The target is a nucleotidyltransferase from Alphaproteobacteria.

Target sequence: MPIPDFDARGLIPPVDIQNPAGPERSPYFATMSEVVQRFGTTPHRRSLLRNLISYRQLLARDGYEAGVQFIDGSFVENIELIGNRDPGDIDVFSLVRVPEKYVADFGLWENHGATYWMNEIINRALNKARFSLDTFALIVDDQAPIFDAMGDIMYWYGLFSHQRDTFHWKGFVALDVNAADDLAALQLLEGL

Starting binder sequence: MRSIRRFLYLIANLLQFLDDDLDDDDDDDDDDDPRYNWIMRQTVRRLFRYLKRHPDASRERTRVIAKKYLKQEKRKWREKR

In silico complex, binder last:
Amino acid sequence: MPIPDFDARGLIPPVDIQNPAGPERSPYFATMSEVVQRFGTTPHRRSLLRNLISYRQLLARDGYEAGVQFIDGSFVENIELIGNRDPGDIDVFSLVRVPEKYVADFGLWENHGATYWMNEIINRALNKARFSLDTFALIVDDQAPIFDAMGDIMYWYGLFSHQRDTFHWKGFVALDVNAADDLAALQLLEGL
Amino acid sequence: MRSIRRFLYLIANLLQFLDDDLDDDDDDDDDDDPRYNWIMRQTVRRLFRYLKRHPDASRERTRVIAKKYLKQEKRKWREKR
Repeated sequence: MPIPDFDARGLIPPVDIQNPAGPERSPYFATMSEVVQRFGTTPHRRSLLRNLISYRQLLARDGYEAGVQFIDGSFVENIELIGNRDPGDIDVFSLVRVPEKYVADFGLWENHGATYWMNEIINRALNKARFSLDTFALIVDDQAPIFDAMGDIMYWYGLFSHQRDTFHWKGFVALDVNAADDLAALQLLEGL
Repeated sequence: MRSIRRFLYLIANLLQFLDDDLDDDDDDDDDDDPRYNWIMRQTVRRLFRYLKRHPDASRERTRVIAKKYLKQEKRKWREKR
């Protein structure tokens, strides 16, 4: 699904204005290469995208390879024009399945996995300092109580789908957590 | 049959809130990263034992217990001095 151009507000449209009840709507699912081509328009944005790829590698290193990752914030806005500034960070929210190794051996999660989750994946202060990313993540599971999962998804959609301070409804982007395209995306970044 | 996935779902998803903004109290508290990590590890281990004993605990009940254990583990560290 292609990522729409910025509208007159400098925002991604949350729906197709010609068919607002239709399926072409936020979040817009894209490859990492498509995100690079669409948003890698300045040296600063390209630096943030390299950092996002590094964070995705942190997930993959511990076996987080299945799920959906949303990116948002002023990074998905035309903030250079409408705000006369660079985007400060990328807001990142990952919905990930637990790696099978932790299902098979909870002792491994207790002795390693929980610490990795806390210190690498969800540590906002560290990830802001090292990557300029504001990182959130949740485990998803098919057997989780449906109304808890529904509440989480509705909360995060609501939070991600508006511009800070103005509350203008906006679109944002979704990626596969699987990093299969990331090498191609890095090569593209290096050529820009 | 134990639901390891449910325990992982509950514990991992609560850690974000326990790590984030728990310091609304102004306690800069002399914890360097190693002490803070130990406090959190003890909290996680206690929470896991709680969930084994109470496998039907709701998410809200689990959050209340996690905050209680975190406060207790922070106090234990301070009192060791």

All structures and binding outcomes described here are computed predictions, not measurements.

With D20N in place, predicted binding stays level. Neither the aspartate nor the asparagine at this helix 1 position holds a steady contact with the target, which may be why removing the charge matters little. The parent sequence is unchanged.

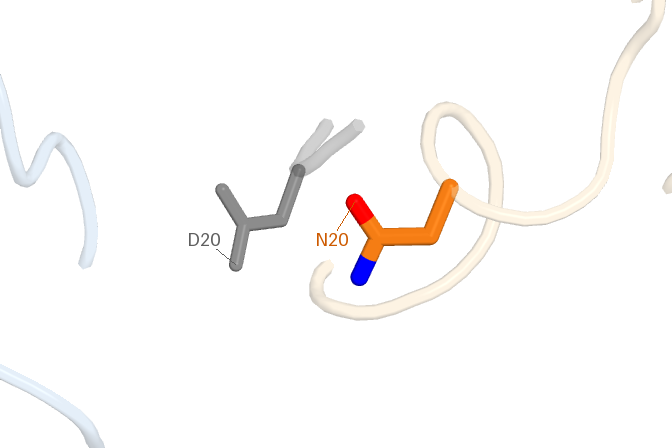
D20N, with the old side chain in gray and the new one in orange; no target residue, blue in the close-ups, is near enough to be drawn. Only one of the repeated predictions is pictured each time, with dashes for its possible hydrogen bonds; the text counts only contacts that most of the models share.

Per the model, N13L with R59L probably impairs recognition of the target severely. In the parent sequence, N13 rests against target L138 and I139 and hydrogen bonds to the I139 backbone, while R59 in helix 3 contacts target D148 and forms a salt bridge with D152. Leucine can supply neither polar interaction. The variant has no reliably predicted binding mode and is discarded, with the loss attributable to either mutation or both.

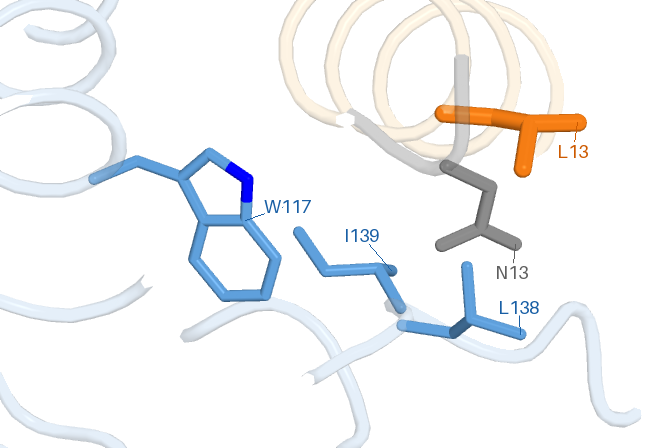
N13L beside target W117, L138 and I139.

The D23Y variant is predicted to bind about as tightly as the parent sequence. Neither side chain at this helix 1 position engages the target steadily, so the aromatic ring apparently finds no partner. Binder A12 picks up a contact with target I139, but the mutation is not kept.

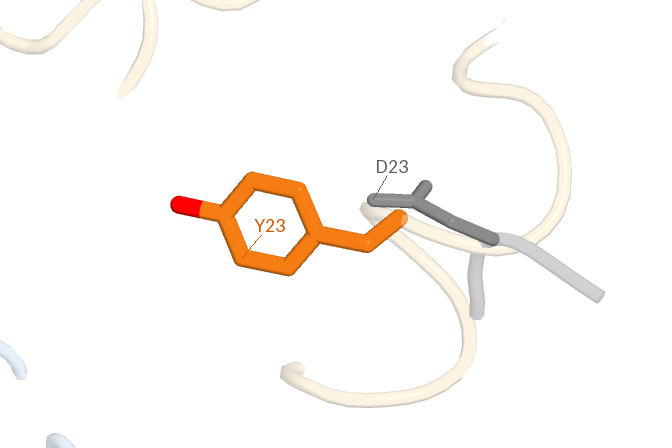
D23Y, with no target residue close enough to show.

For Y9R with D33Q, the computed verdict is a gain. R9 in helix 1 preserves the tyrosine's contacts with target I139 and A144, extends to V140 and forms a salt bridge with D141. Arginine plausibly suits this site because its aliphatic stem lies along nonpolar residues while its tip reaches the acid. In helix 2, Q33 hydrogen bonds to target N119, where D33 had no stable partner. Either mutation could be responsible, and both enter the parent sequence.

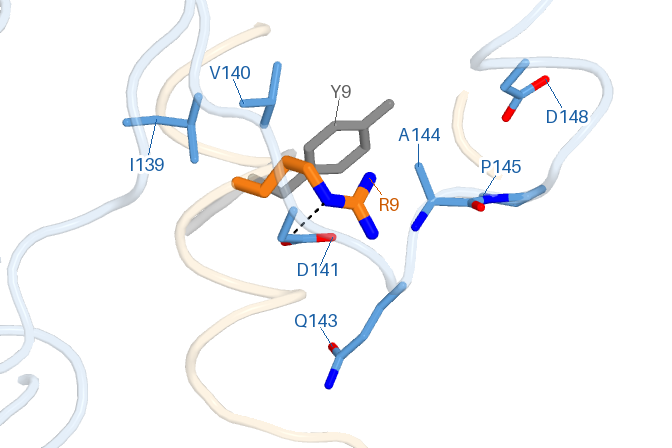
Y9R among target residues including I139, V140, D141 and A144.

The complex formed with the binder bearing A12M and N13L is likely far looser than that of the parent sequence. A12 sits against target W109 and W117, with a backbone hydrogen bond to W117, and may leave no room for methionine. N13L again removes the amide that binds the I139 backbone. The model cannot place this variant with confidence, and it is dropped. Both severe losses include N13L, which makes it a suspect, although neither isolates it.

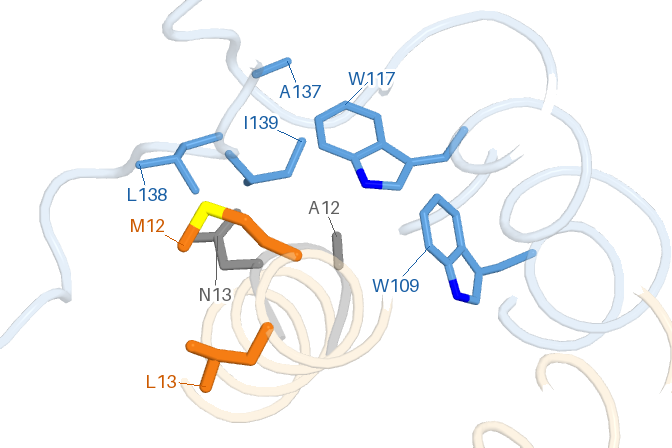
A12M and N13L laid onto the earlier pose, with target W109, W117, A137, L138 and I139.

With D23Y on the updated parent sequence, predicted affinity stays where it was. The tyrosine now grazes target N123, where the aspartate had no consistent contact. This touch seems too light to matter, and D23 is retained.

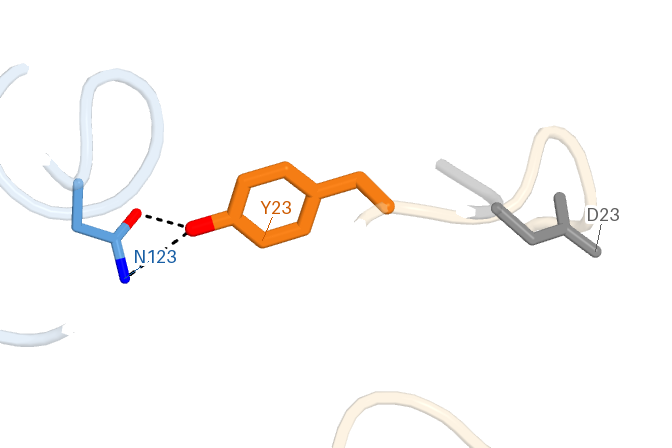
D23Y near target N123.

With L8V and Q16R in place, modelled binding holds level. The shorter V8 stays against target V98, F106 and W109 but loses Y102 and V103. R16 only brushes target I122, whereas Q16 lay against I122 and F136 and hydrogen bonded to the A137 backbone. The contacts do not explain why these losses are tolerated, and opposing effects cannot be excluded. Neither mutation is adopted.

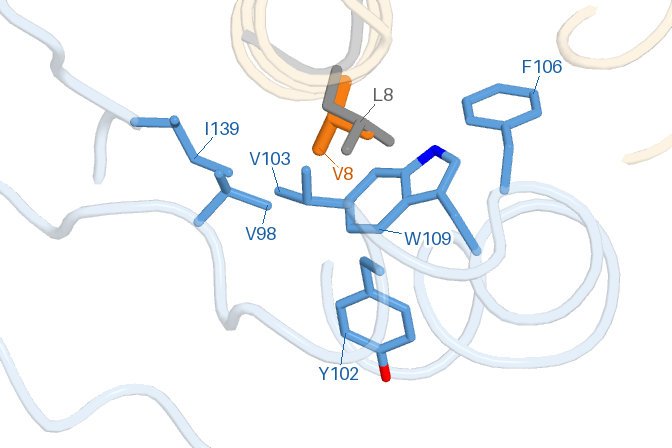
L8V with target V98, Y102, V103, F106, W109 and I139.

According to the model, F48V probably enhances recognition of the target. F48 in helix 2 lay against target F106, while the smaller valine only skims E110. Helix 1 gains contacts, with binder F7 meeting F106, Q16 meeting L138 and D19 meeting I122, although binder Q33 and N37 lose their hydrogen bonds to target N119. Removing the bulky ring may let helix 1 settle more closely. V48 joins the parent sequence.

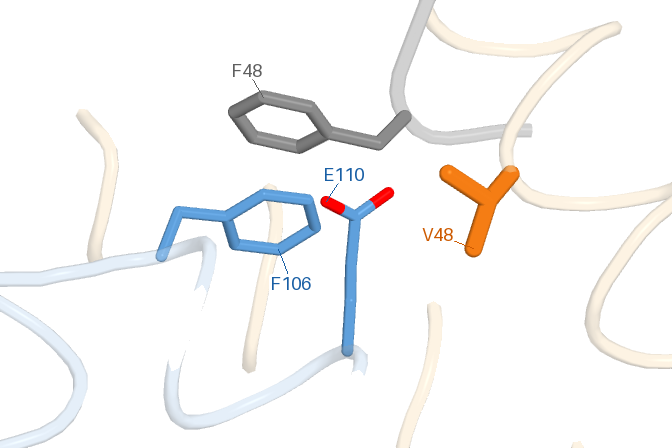
F48V next to target F106 and E110.

The Y36L variant is expected to be a looser binder than the parent sequence. Y36 in helix 2 hydrogen bonds to the backbone of target M118 and contacts M118 and N123. Leucine is shorter, lacks the hydroxyl and makes no lasting contact, which probably accounts for the loss. The salt bridge from binder K52 to target E110 also disappears. Y36 stays.

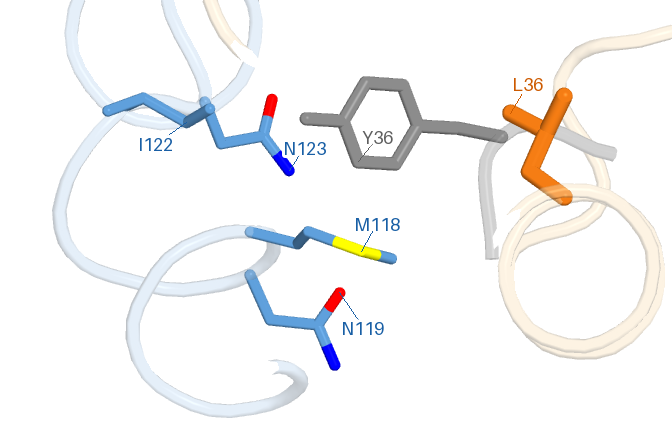
Y36L with target M118, N119, I122 and N123.

For D25E, the predicted effect is neutral. This loop position has no steady contact with the target before or after, and the mutation merely lengthens an acidic side chain. It is not carried forward.

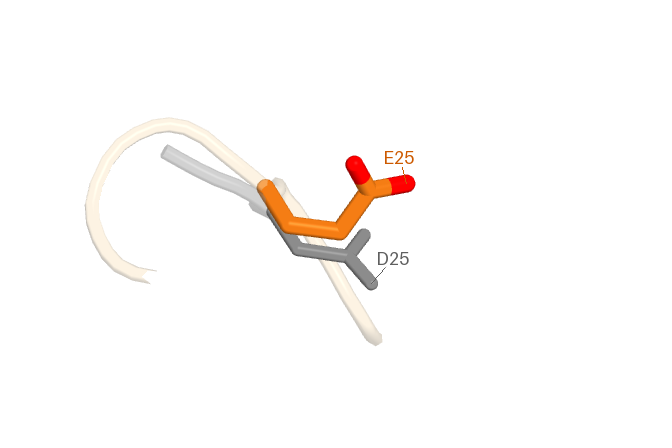
D25E, with no target residue within drawing range.

The complex with the binder bearing L8I is likely tighter than that of the parent sequence. I8 keeps the hydrophobic contacts with target V98, Y102, F106 and W109 and gives up V103. Elsewhere, binder I4 gains F106 and R2 gains Q143, while L15, Q16 and D19 lose some packing. Isoleucine has the same size as leucine but branches nearer the backbone, so the benefit may come from a better fit to this aromatic patch. I8 becomes part of the parent sequence.

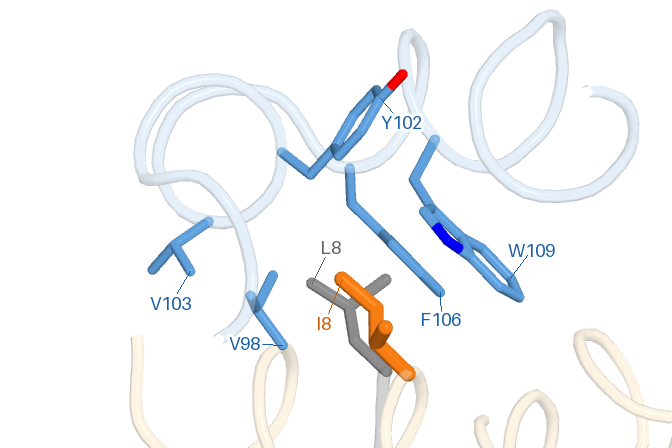
L8I against target V98, Y102, V103, F106 and W109.

With R5K, computed affinity remains about the same. Lysine keeps the helix 1 contact with target V103 and adds one with Q143, but loses the arginine's salt bridge to E100. That bridge therefore appears dispensable or compensated. The parent sequence keeps R5.

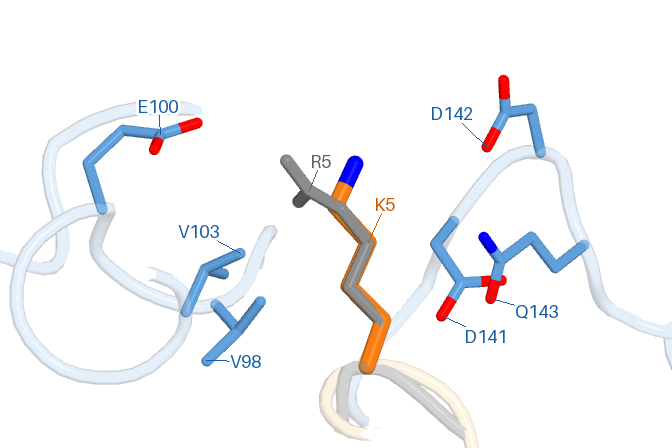
R5K near target residues including E100, V103 and Q143.

With Q33S in place, predicted binding is essentially unchanged. In the current parent sequence, Q33 only lightly touches target N119 and N123, and the shorter serine has no steady contact. This suggests that R9 supplied more of the earlier joint gain, although the binder has since changed elsewhere. Q33 is retained.

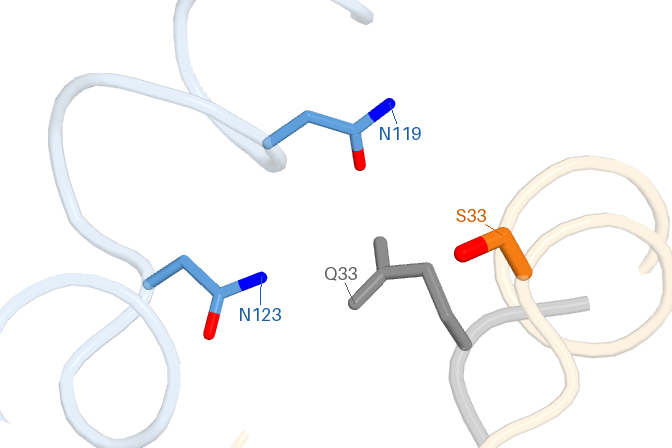
Q33S beside target N119 and N123.

In the model, N13S probably weakens recognition of the target. Serine is polar but just grazes target L138, losing the asparagine's packing on I139 and its hydrogen bond to that backbone. Together with the leucine variants, this suggests that the site needs both the reach and the amide of asparagine. The mutation is rejected.

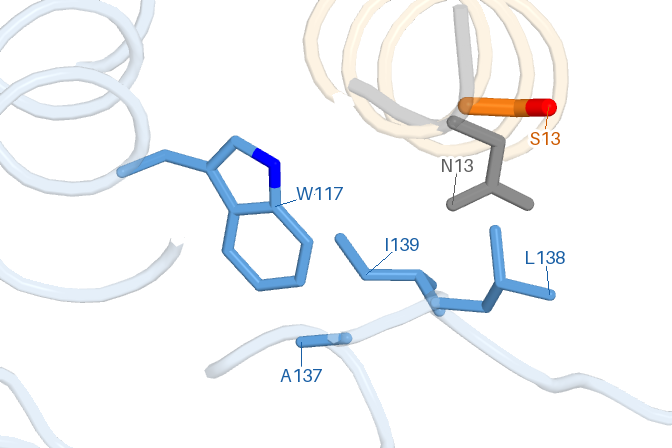
N13S with target W117, A137, L138 and I139.

The I4F variant is predicted to hold the target about as tightly as the parent sequence. Near the start of helix 1, I4 contacts target V103 and F106, whereas phenylalanine contacts only F106. Either hydrophobic side chain seems adequate here, and I4 stays.

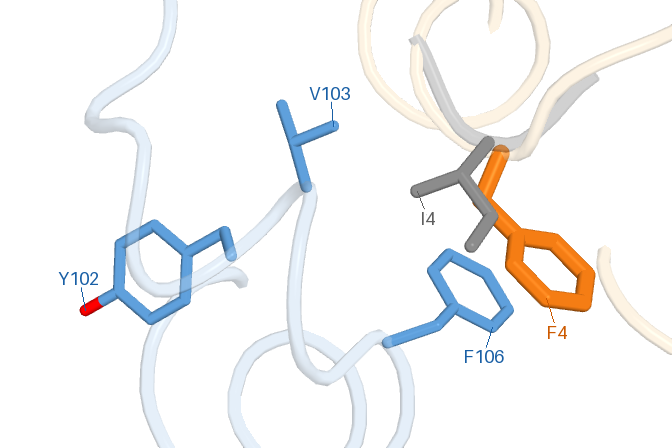
I4F near target Y102, V103 and F106.

For D23Y with V44S, the modelled result is a gain. Unlike the unengaged aspartate, Y23 lies along target R124, A125 and K128 and hydrogen bonds to K128. In helix 2, S44 keeps the valine's contact with target M118 but loses W109, which binder A12 now contacts. D23Y alone was neutral on earlier parent sequences, so the smaller residue at 44 may allow a shift that brings the tyrosine into reach. V44S is not tested alone, however, and the intervening mutations could also contribute. Both mutations are kept.

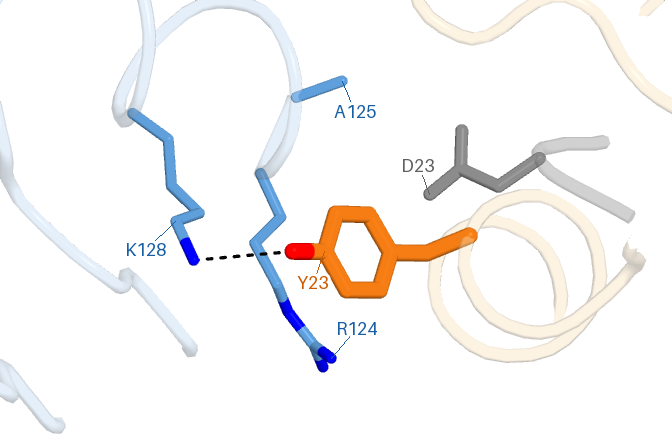
D23Y with target R124, A125 and K128.

This variant is the best overall, carrying L8I, Y9R, D23Y, D33Q, V44S and F48V. It is predicted to bind far better than the starting binder, with a confidently modelled interface.

Final binder sequence: MRSIRRFIRLIANLLQFLDDDLYDDDDDDDDDQPRYNWIMRQTSRRLVRYLKRHPDASRERTRVIAKKYLKQEKRKWREKR

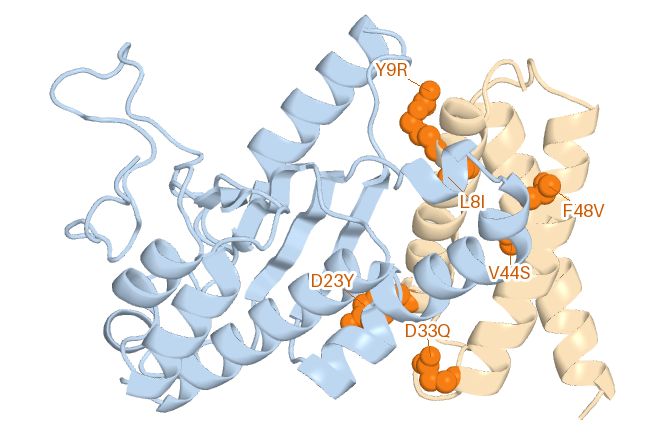
The final complex, with the target in pale blue, the binder in pale orange and side chains that differ from the start as orange spheres.

The predictions favor a binder whose helix 1 carries most of the interface. Hydrophobic residues at binder positions 4, 7 and 8 cover the patch around target F106, with isoleucine preferred to leucine at 8, while the small A12 and L15 meet W117. Polar side chains secure the adjoining surface: R9 pairs with target D141, and N13 and Q16 bind the strand backbone at I139 and A137, although a variant replacing Q16 is tolerated. Tyrosine at 23 can extend the interface to target K128, but is favored only in the variant that also has S44.

In helix 2, the predictions favor tyrosine at 36, bonded to the target M118 backbone, and valine over phenylalanine at 48. R59 in helix 3 retains its salt bridge to target D152, though its contribution is not isolated. The tested mutations at 5, 20 and 25 make little predicted difference. The changes to avoid are shortening N13 or replacing Y36 with leucine and, on the evidence of paired mutations only, making position 13 nonpolar, enlarging A12 or removing the charge at 59.